Mutating a minibinder against LptC

The binder covers an exposed strand edge of LptC, the periplasmic protein of the LPS export ABC transporter from an unclassified Elusimicrobiota, along with nearby loops and a largely hydrophobic N-terminal helix.

Target sequence: MGLKQYKLLILFLLFILSCNTNSINNVEKTQDNTPSPPEQVLNKFSAYGTKEGKKIWYLTAEKAYVYESKNIALLEKFNVKFFKTDKNTNLPTNQISSVIKSNKGEMDIGKNDFHTIGKTTVITADNEILECEDLKYVDREKKIFTDSSVVITRKDSVIKGKGLEATPDLSSVIVKNNRVEIKK

Starting binder, 69 residues: SEKKRVEKILKQIFEQAAENGLDLSFQQGERDGLTKYVVRIYRDDDDDDDDDDDGDRKLLEVIKLEAEN

This is the structural model for those sequences.
Amino acid sequence: MGLKQYKLLILFLLFILSCNTNSINNVEKTQDNTPSPPEQVLNKFSAYGTKEGKKIWYLTAEKAYVYESKNIALLEKFNVKFFKTDKNTNLPTNQISSVIKSNKGEMDIGKNDFHTIGKTTVITADNEILECEDLKYVDREKKIFTDSSVVITRKDSVIKGKGLEATPDLSSVIVKNNRVEIKK
Amino acid sequence: SEKKRVEKILKQIFEQAAENGLDLSFQQGERDGLTKYVVRIYRDDDDDDDDDDDGDRKLLEVIKLEAEN
């Protein structure tokens, strides 16, 4: 039903952008055979993805080393906010459900997957804290994963294990090889 | 300013994509007094995906803009 209309939208946007800017580039003009340096270094990097016009997550980093030909950005001091989902509409809200922080990470800028490199924390709106040494977010699955050791601290308990699959807000969590310690 | 003009164009793109049921990803960053923007527009395949294919969203367009700060 919308196929015809979004094609008209895209043609309209290209026409407007062609008249107003020289900054549109969908195709790499020349091959770059130069080894290893990043193709761009960006400061105050941010990114988000949407579902039906509403933000699912919002990522910021102090610095991004972009390898556009590889669809990779290496990130320094990055932070990802995830947003709560309204139960009635099943769509994101503007309320934060959890925050992932790490000093280093890597983003697949085409798929919007990312993973942390080194010490990682996830803090939820309910003040649950996940700690691990690496964490992968897969945007298609809307889930986080790690094969490393994990510690989840809750008000009255601590869960330790090796391996995790969870939602970013930790409302659904599977911890492998786990041990539960009750506080008091 | 040029940055405000570009951000107004981006807002129009975001509104049009939302009105047409399209998902997007948006990136921005700063380099040498410039702000760079990338918008990727996808067809929404989350509800009824082609299991025969790789299962990724279908990328319709990449729009790159930049503006002086």
């Amino acid at each position: 039903m919308g196929l015809k209309q979004y094609k008209l939208l895209i043609l309209f946007l290209l026409f407007i952008l062609s008249c107003n800017t020289n900054s549109i580039n969908n195709v790499e003009k020349t091959q770059d055979n130069t080894p290893s340096p990043p193709e761009q270094v960006l400061n105050k990097f941010s990114a988000y993805g949407t579902k039906e016009g509403k933000k699912i997550w919002y990522l910021t980093a102090e610095k991004a080393y972009v390898y556009e030909s590889k669809n990779i950005a290496l990130l320094e001091k990055f932070n990802v906010k995830f947003f709560k989902t309204d139960k009635n509409t099943n769509l994101p809200t503007n309320q934060i459900s959890s925050v992932i922080k790490s000093n280093k990470g890597e983003m697949d800028i085409g798929k919007n997957d990312f993973h942390t490199i080194g010490k990682t924390t996830v803090i939820t709106a309910d003040n649950e804290i996940l700690e691990c040494e690496d964490l992968k977010y897969v945007d298609r699955e809307k889930k986080i994963f790690t094969d490393s050791s994990v510690v989840i601290t809750r008000k009255d308990s601590v869960i330790k294990g090796k391996g995790l699959e969870a939602t970013p807000d930790l409302s659904s969590v599977i911890v492998k090889n786990n041990r539960v310690e009750i506080k008091k | 300013s040029e940055k405000k003009r570009v951000e107004k164009i981006l807002k129009q793109i975001f509104e049009q994509a939302a009105e047409n049921g399209l998902d997007l990803s948006f990136q921005q960053g700063e380099r040498d007094g410039l702000t760079k923007y990338v918008v990727r527009i996808y067809r929404d395949d989350d509800d009824d995906d082609d299991d025969d294919d790789d299962g990724d969203r279908k990328l319709l367009e990449v729009i790159k803009l930049e503006a002086e700060n």

All structures and outcomes here are computed, by predicting each complex and evaluating its interface, and none is measured. Each mutant is made from the incumbent, the best binder so far, and compared with it.

What does D56G+K64R do? It is predicted to be neutral, so the starting design remains the incumbent. Binder loop residue Asp56 rests against target Arg140, which glycine hardly reaches. In the binder's third strand, Arg64 preserves the lysine's salt bridge to target Glu68 but loses its contacts with target Asn25. Elsewhere, binder Arg57 gains a hydrogen bond to the backbone of target Lys111, perhaps offsetting the losses.

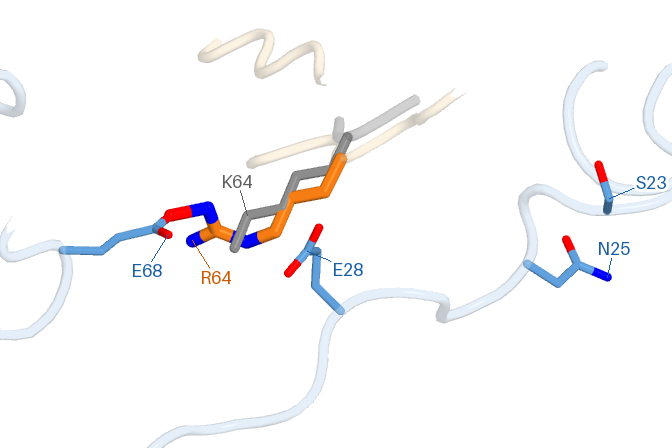
K64R is shown near target Asn25 and Glu68, with the old side chain gray, the new one orange and target residues blue. The close-ups each come from a single predicted structure, whose polar contacts are dashed; a bond that most other predictions lack is treated as absent in the text.

How does D54N fare? Computed binding is essentially unchanged, and the mutation is not kept. Binder loop residue Asp54 only grazes target Arg140, while Asn54 hydrogen-bonds to it through the backbone. That added bond brings no clear benefit.

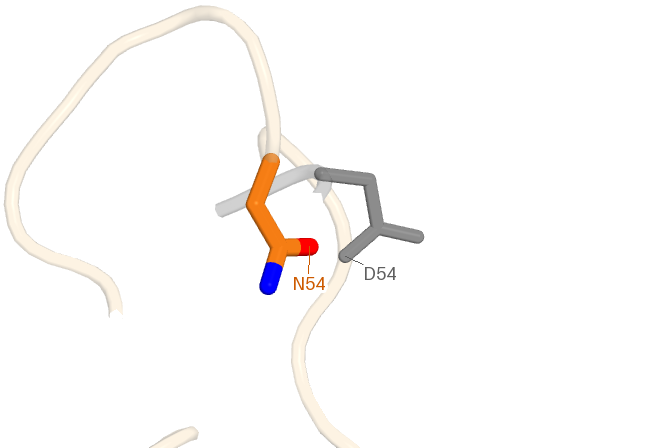
D54N is shown with no target residue near enough to draw.

What about D49T, in the same loop? The calculation has no preference, and the incumbent stays. Neither aspartate nor threonine at binder position 49 keeps a consistent contact with the target, which probably explains why removing the charge matters little.

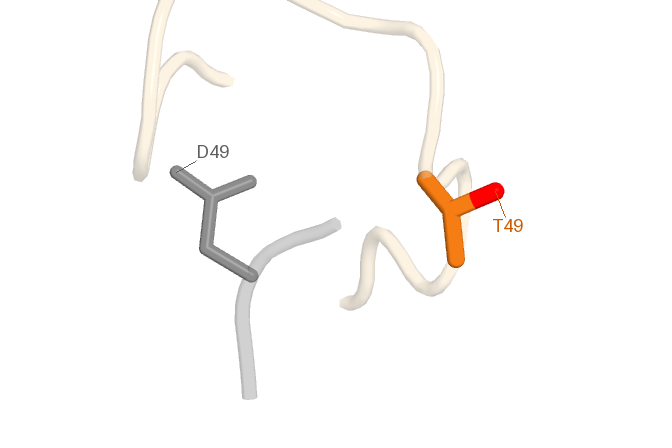
D49T is shown with the old binder superposed on the new pose and no target residue in range.

What happens with I13V+R43K? This pair is expected to leave affinity about the same and is set aside. In the binder's helix, the smaller Val13 still meets target Leu13, preserving a hydrophobic contact. In its second strand, Lys43 loses the hydrogen bond that arginine makes to target Tyr6, which suggests that this bond is dispensable.

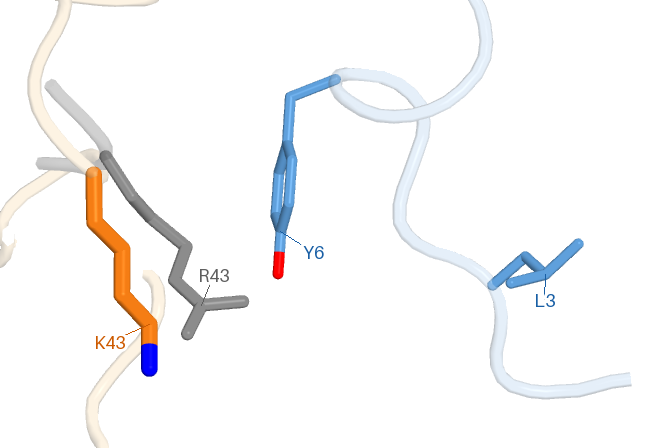
R43K is shown beside target Leu3 and Tyr6.

How does the binder respond to G29Y+R31W? Computed binding goes down sharply, and the mutant is discarded. In the incumbent's first strand, Gly29 lightly touches target residues Leu42 to Phe45, and Arg31 skims target Glu39 to Leu42. The mutant cannot be placed reliably on the target, so there are no new contacts to interpret. An aromatic ring in place of glycine may crowd the paired strands, but either mutation could be responsible.

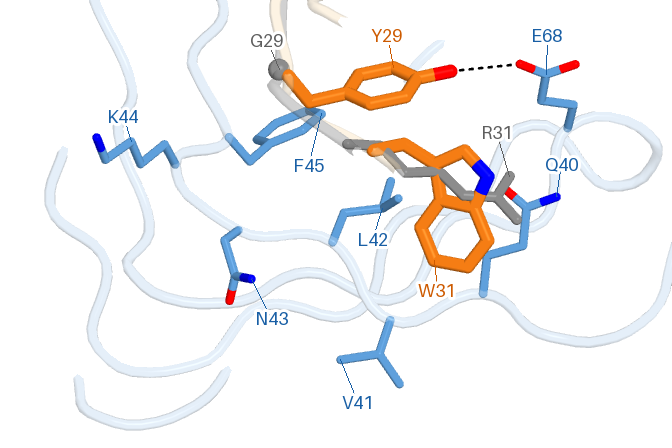
G29Y+R31W is shown with target Gln40 through Phe45 and Glu68.

What does K64R do alone? It is predicted to be neutral and is not adopted. Binder Arg64 again gives up target Asn25 while holding the salt bridge to target Glu68. Either positive side chain seems to suit this acidic partner.

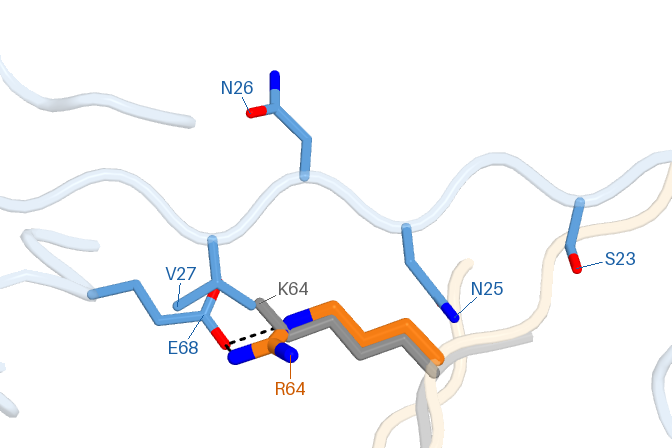
K64R is shown with target Ser23, Asn25, Asn26, Val27 and Glu68.

Does E30D change the prediction? Computed binding holds steady, leaving the incumbent in place. The shorter acid in the binder's first strand lies against target Asn43 instead of Lys44. Its backbone hydrogen bond to target Asn43 survives, as one might expect of a bond that needs no side-chain atoms.

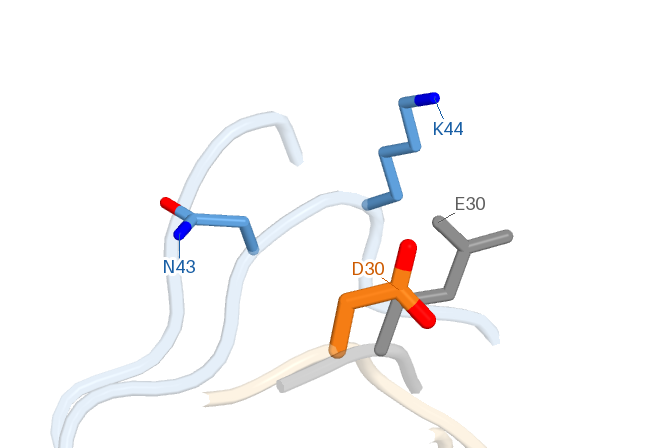
E30D is shown next to target Asn43 and Lys44.

What follows from N20D, in the binder's helix? It is expected neither to help nor to hurt, and is dropped. Binder Asn20 brushes target Gln5, Tyr6 and Leu9, whereas the aspartate brushes only Tyr6. The binder shifts, bringing its Gln16 against target Tyr6 and taking its Ile63 off target Leu17, among other changes that appear to balance out.

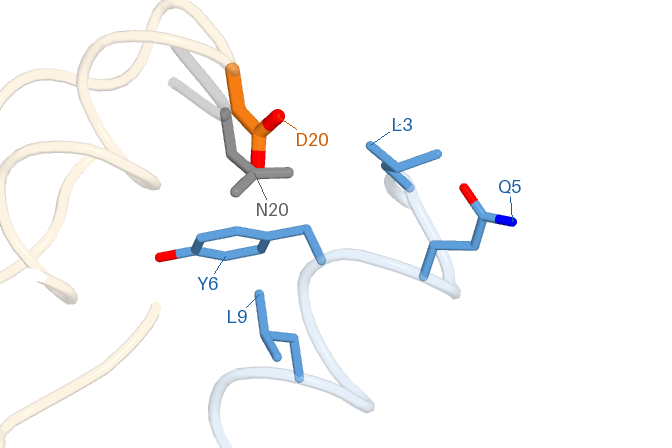
N20D is shown with target Leu3, Gln5, Tyr6 and Leu9.

How does D56E+E66L compare? It is strongly disfavored by the calculation and is rejected. In the incumbent, loop residue Asp56 lies against target Arg140, and third-strand Glu66 just reaches target Ser23. No dependable bound arrangement emerges for the mutant. These modest contacts do not explain so large a drop, and the effect of lengthening one acid cannot be separated from that of making the other hydrophobic.

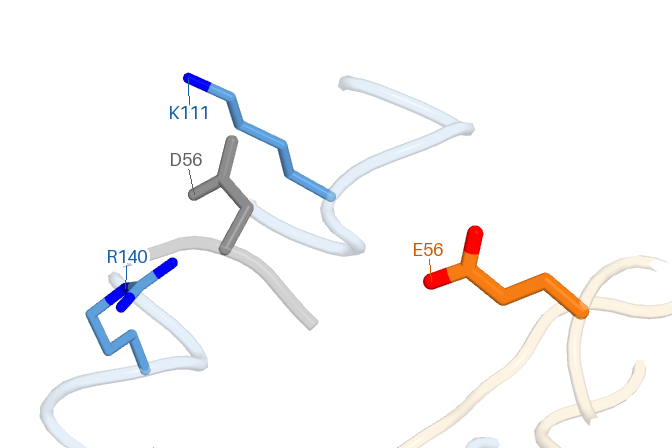
D56E is shown near target Lys111 and Arg140, with the mutant superposed on the earlier design's pose.

What is the effect of R40I? Predicted affinity is about the same, so arginine stays. From the binder's second strand, Arg40 leans on target Ile109 and hydrogen-bonds to its backbone. The isoleucine side chain cannot donate that bond and only grazes target Ile109 and Gly110, so the arginine's contacts seem to contribute little.

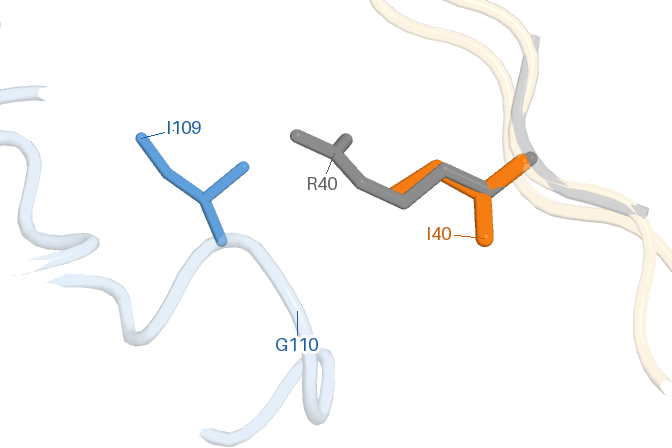
R40I is shown with target Ile109 and Gly110.

What about F26L, in the binder's first strand? It is predicted to be beneficial, and this mutant becomes the incumbent. Like phenylalanine, binder Leu26 pairs its backbone with target Tyr48 and sits against that residue. The gains appear elsewhere: binder Phe14 now meets target Tyr48 and Thr50, and binder Asp23 forms a salt bridge with target Lys51. The smaller hydrophobic side chain may let its neighbors settle closer to the target.

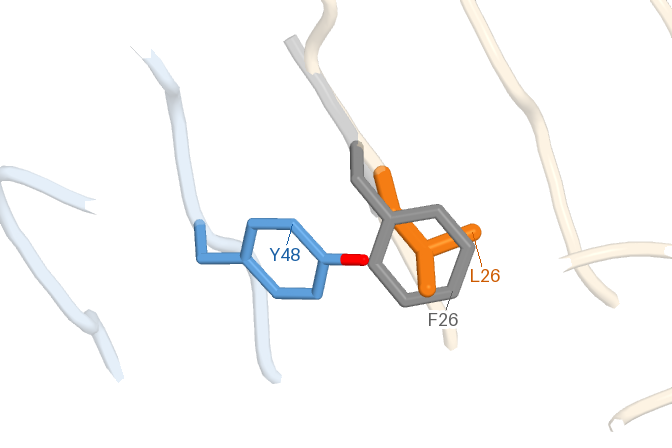
F26L is shown beside target Tyr48.

What does F14A+Q27L do on top of F26L? Computed binding goes up, and both mutations join the incumbent. Binder Gln27 lies against target Phe45, Ala47 and Ile109, with a hydrogen bond to the Ile109 backbone. Leucine loses that bond but covers the same nonpolar patch, which plausibly suits it better than a polar amide. In the binder's helix, Ala14 gives up the phenylalanine's packing against target Tyr48 and Thr50, while binder Asn20 gains contact with target Tyr6 and some other contacts along the target helix lapse. Neither mutation is tested alone, so the credit belongs to the pair.

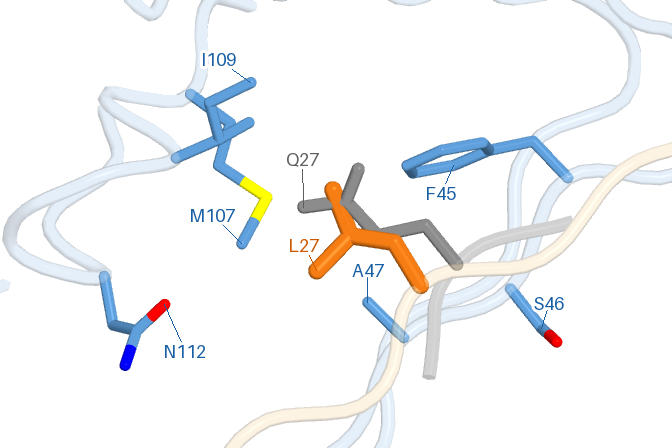
Q27L is shown among target Phe45, Ser46, Ala47, Met107, Ile109 and Asn112.

How does D44E+K64R fare against this incumbent? The pair is predicted to be neutral and is not carried forward. Binder loop position 44 keeps its salt bridge to target Lys51, and position 64 keeps its bridge to target Glu68, consistent with both charges being conserved. An added bridge from binder Arg40 to target Glu68 brings no evident advantage.

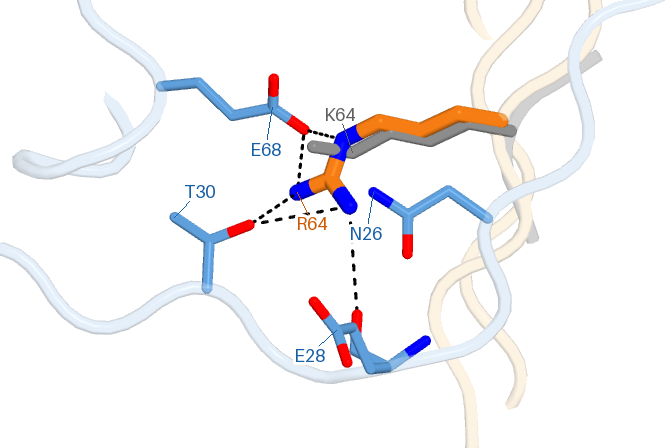
K64R is shown with target Asn26, Glu28, Thr30 and Glu68.

What comes of Q28E+R31A? Expected affinity hardly moves, and the incumbent stands. Binder Glu28 retains the glutamine's backbone pairing with target Ser46, and Ala31, like the arginine, only skims the target around Gln40 to Leu42. Neither original side chain appears essential to the first strand's fit.

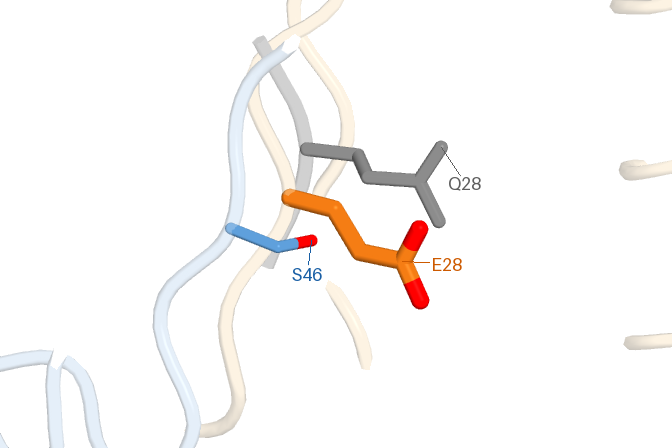
Q28E is shown next to target Ser46.

And what does Q28W+R43Y do? The calculation rates it level with the incumbent, which is retained. Binder Trp28 keeps the backbone bond to target Ser46 and spreads its ring over target Ser46, Ala47, Tyr48 and Tyr58. However, binder Tyr43 loses the arginine's contact with target Leu3, and binder Glu30 loses its salt bridge to target Lys44. Gains and losses may cancel, or the extra packing may simply be worth little.

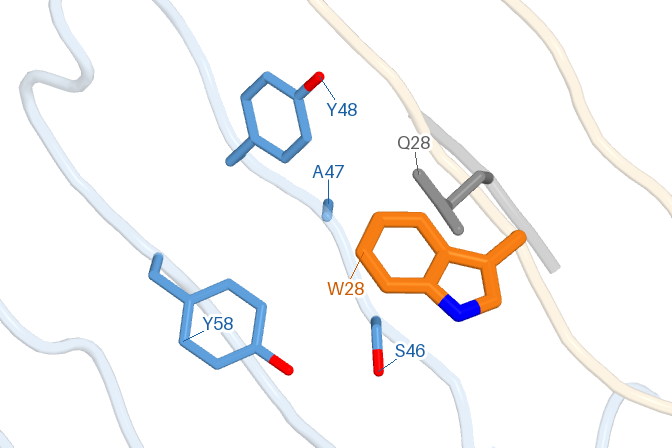
Q28W is shown with target Ser46, Ala47, Tyr48 and Tyr58.

The best design overall carries F14A+F26L+Q27L. It is strongly favored over the start by the calculation, and its interface is predicted with confidence.

Its sequence: SEKKRVEKILKQIAEQAAENGLDLSLLQGERDGLTKYVVRIYRDDDDDDDDDDDGDRKLLEVIKLEAEN

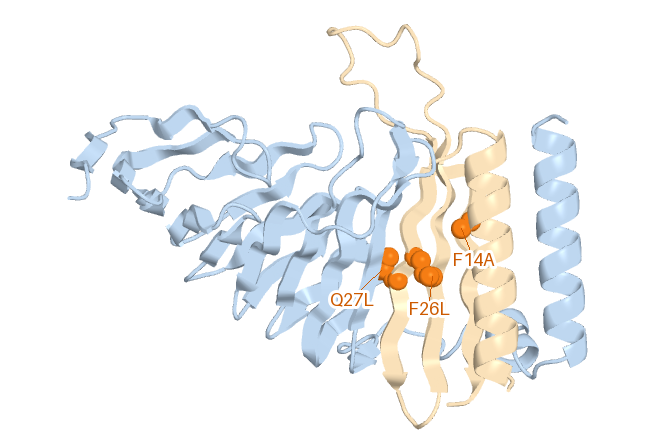
The whole final complex is shown with the target pale blue, the binder pale orange and the side chains that differ from the start as orange spheres.

What, then, does this target want from a binder? The predictions favor a strand running along its exposed edge, with binder positions 24, 26, 28 and 30 pairing their backbones with target Thr50, Tyr48, Ser46 and Asn43, respectively. Binder positions 28 and 30 tolerate the replacements tried, while 26 prefers leucine to phenylalanine. Binder Leu27, on the nonpolar patch of target Phe45, Ala47 and Ile109, is favored in combination with a small alanine at binder position 14.

Around that strand, the favored model covers the target helix with hydrophobic binder residues Ile9, Ile13, Leu22, Ile41, Ile63 and Leu65. Charges are matched too: binder Asp23 and Asp44 meet target Lys51, binder Glu30 meets target Lys44, binder Arg57 meets target Asp139, and lysine or arginine at binder position 64 meets target Glu68. Conservative polar swaps tried alone offer no predicted gain. The combinations the predictions argue against are bulky aromatics at binder positions 29 and 31, and D56E+E66L.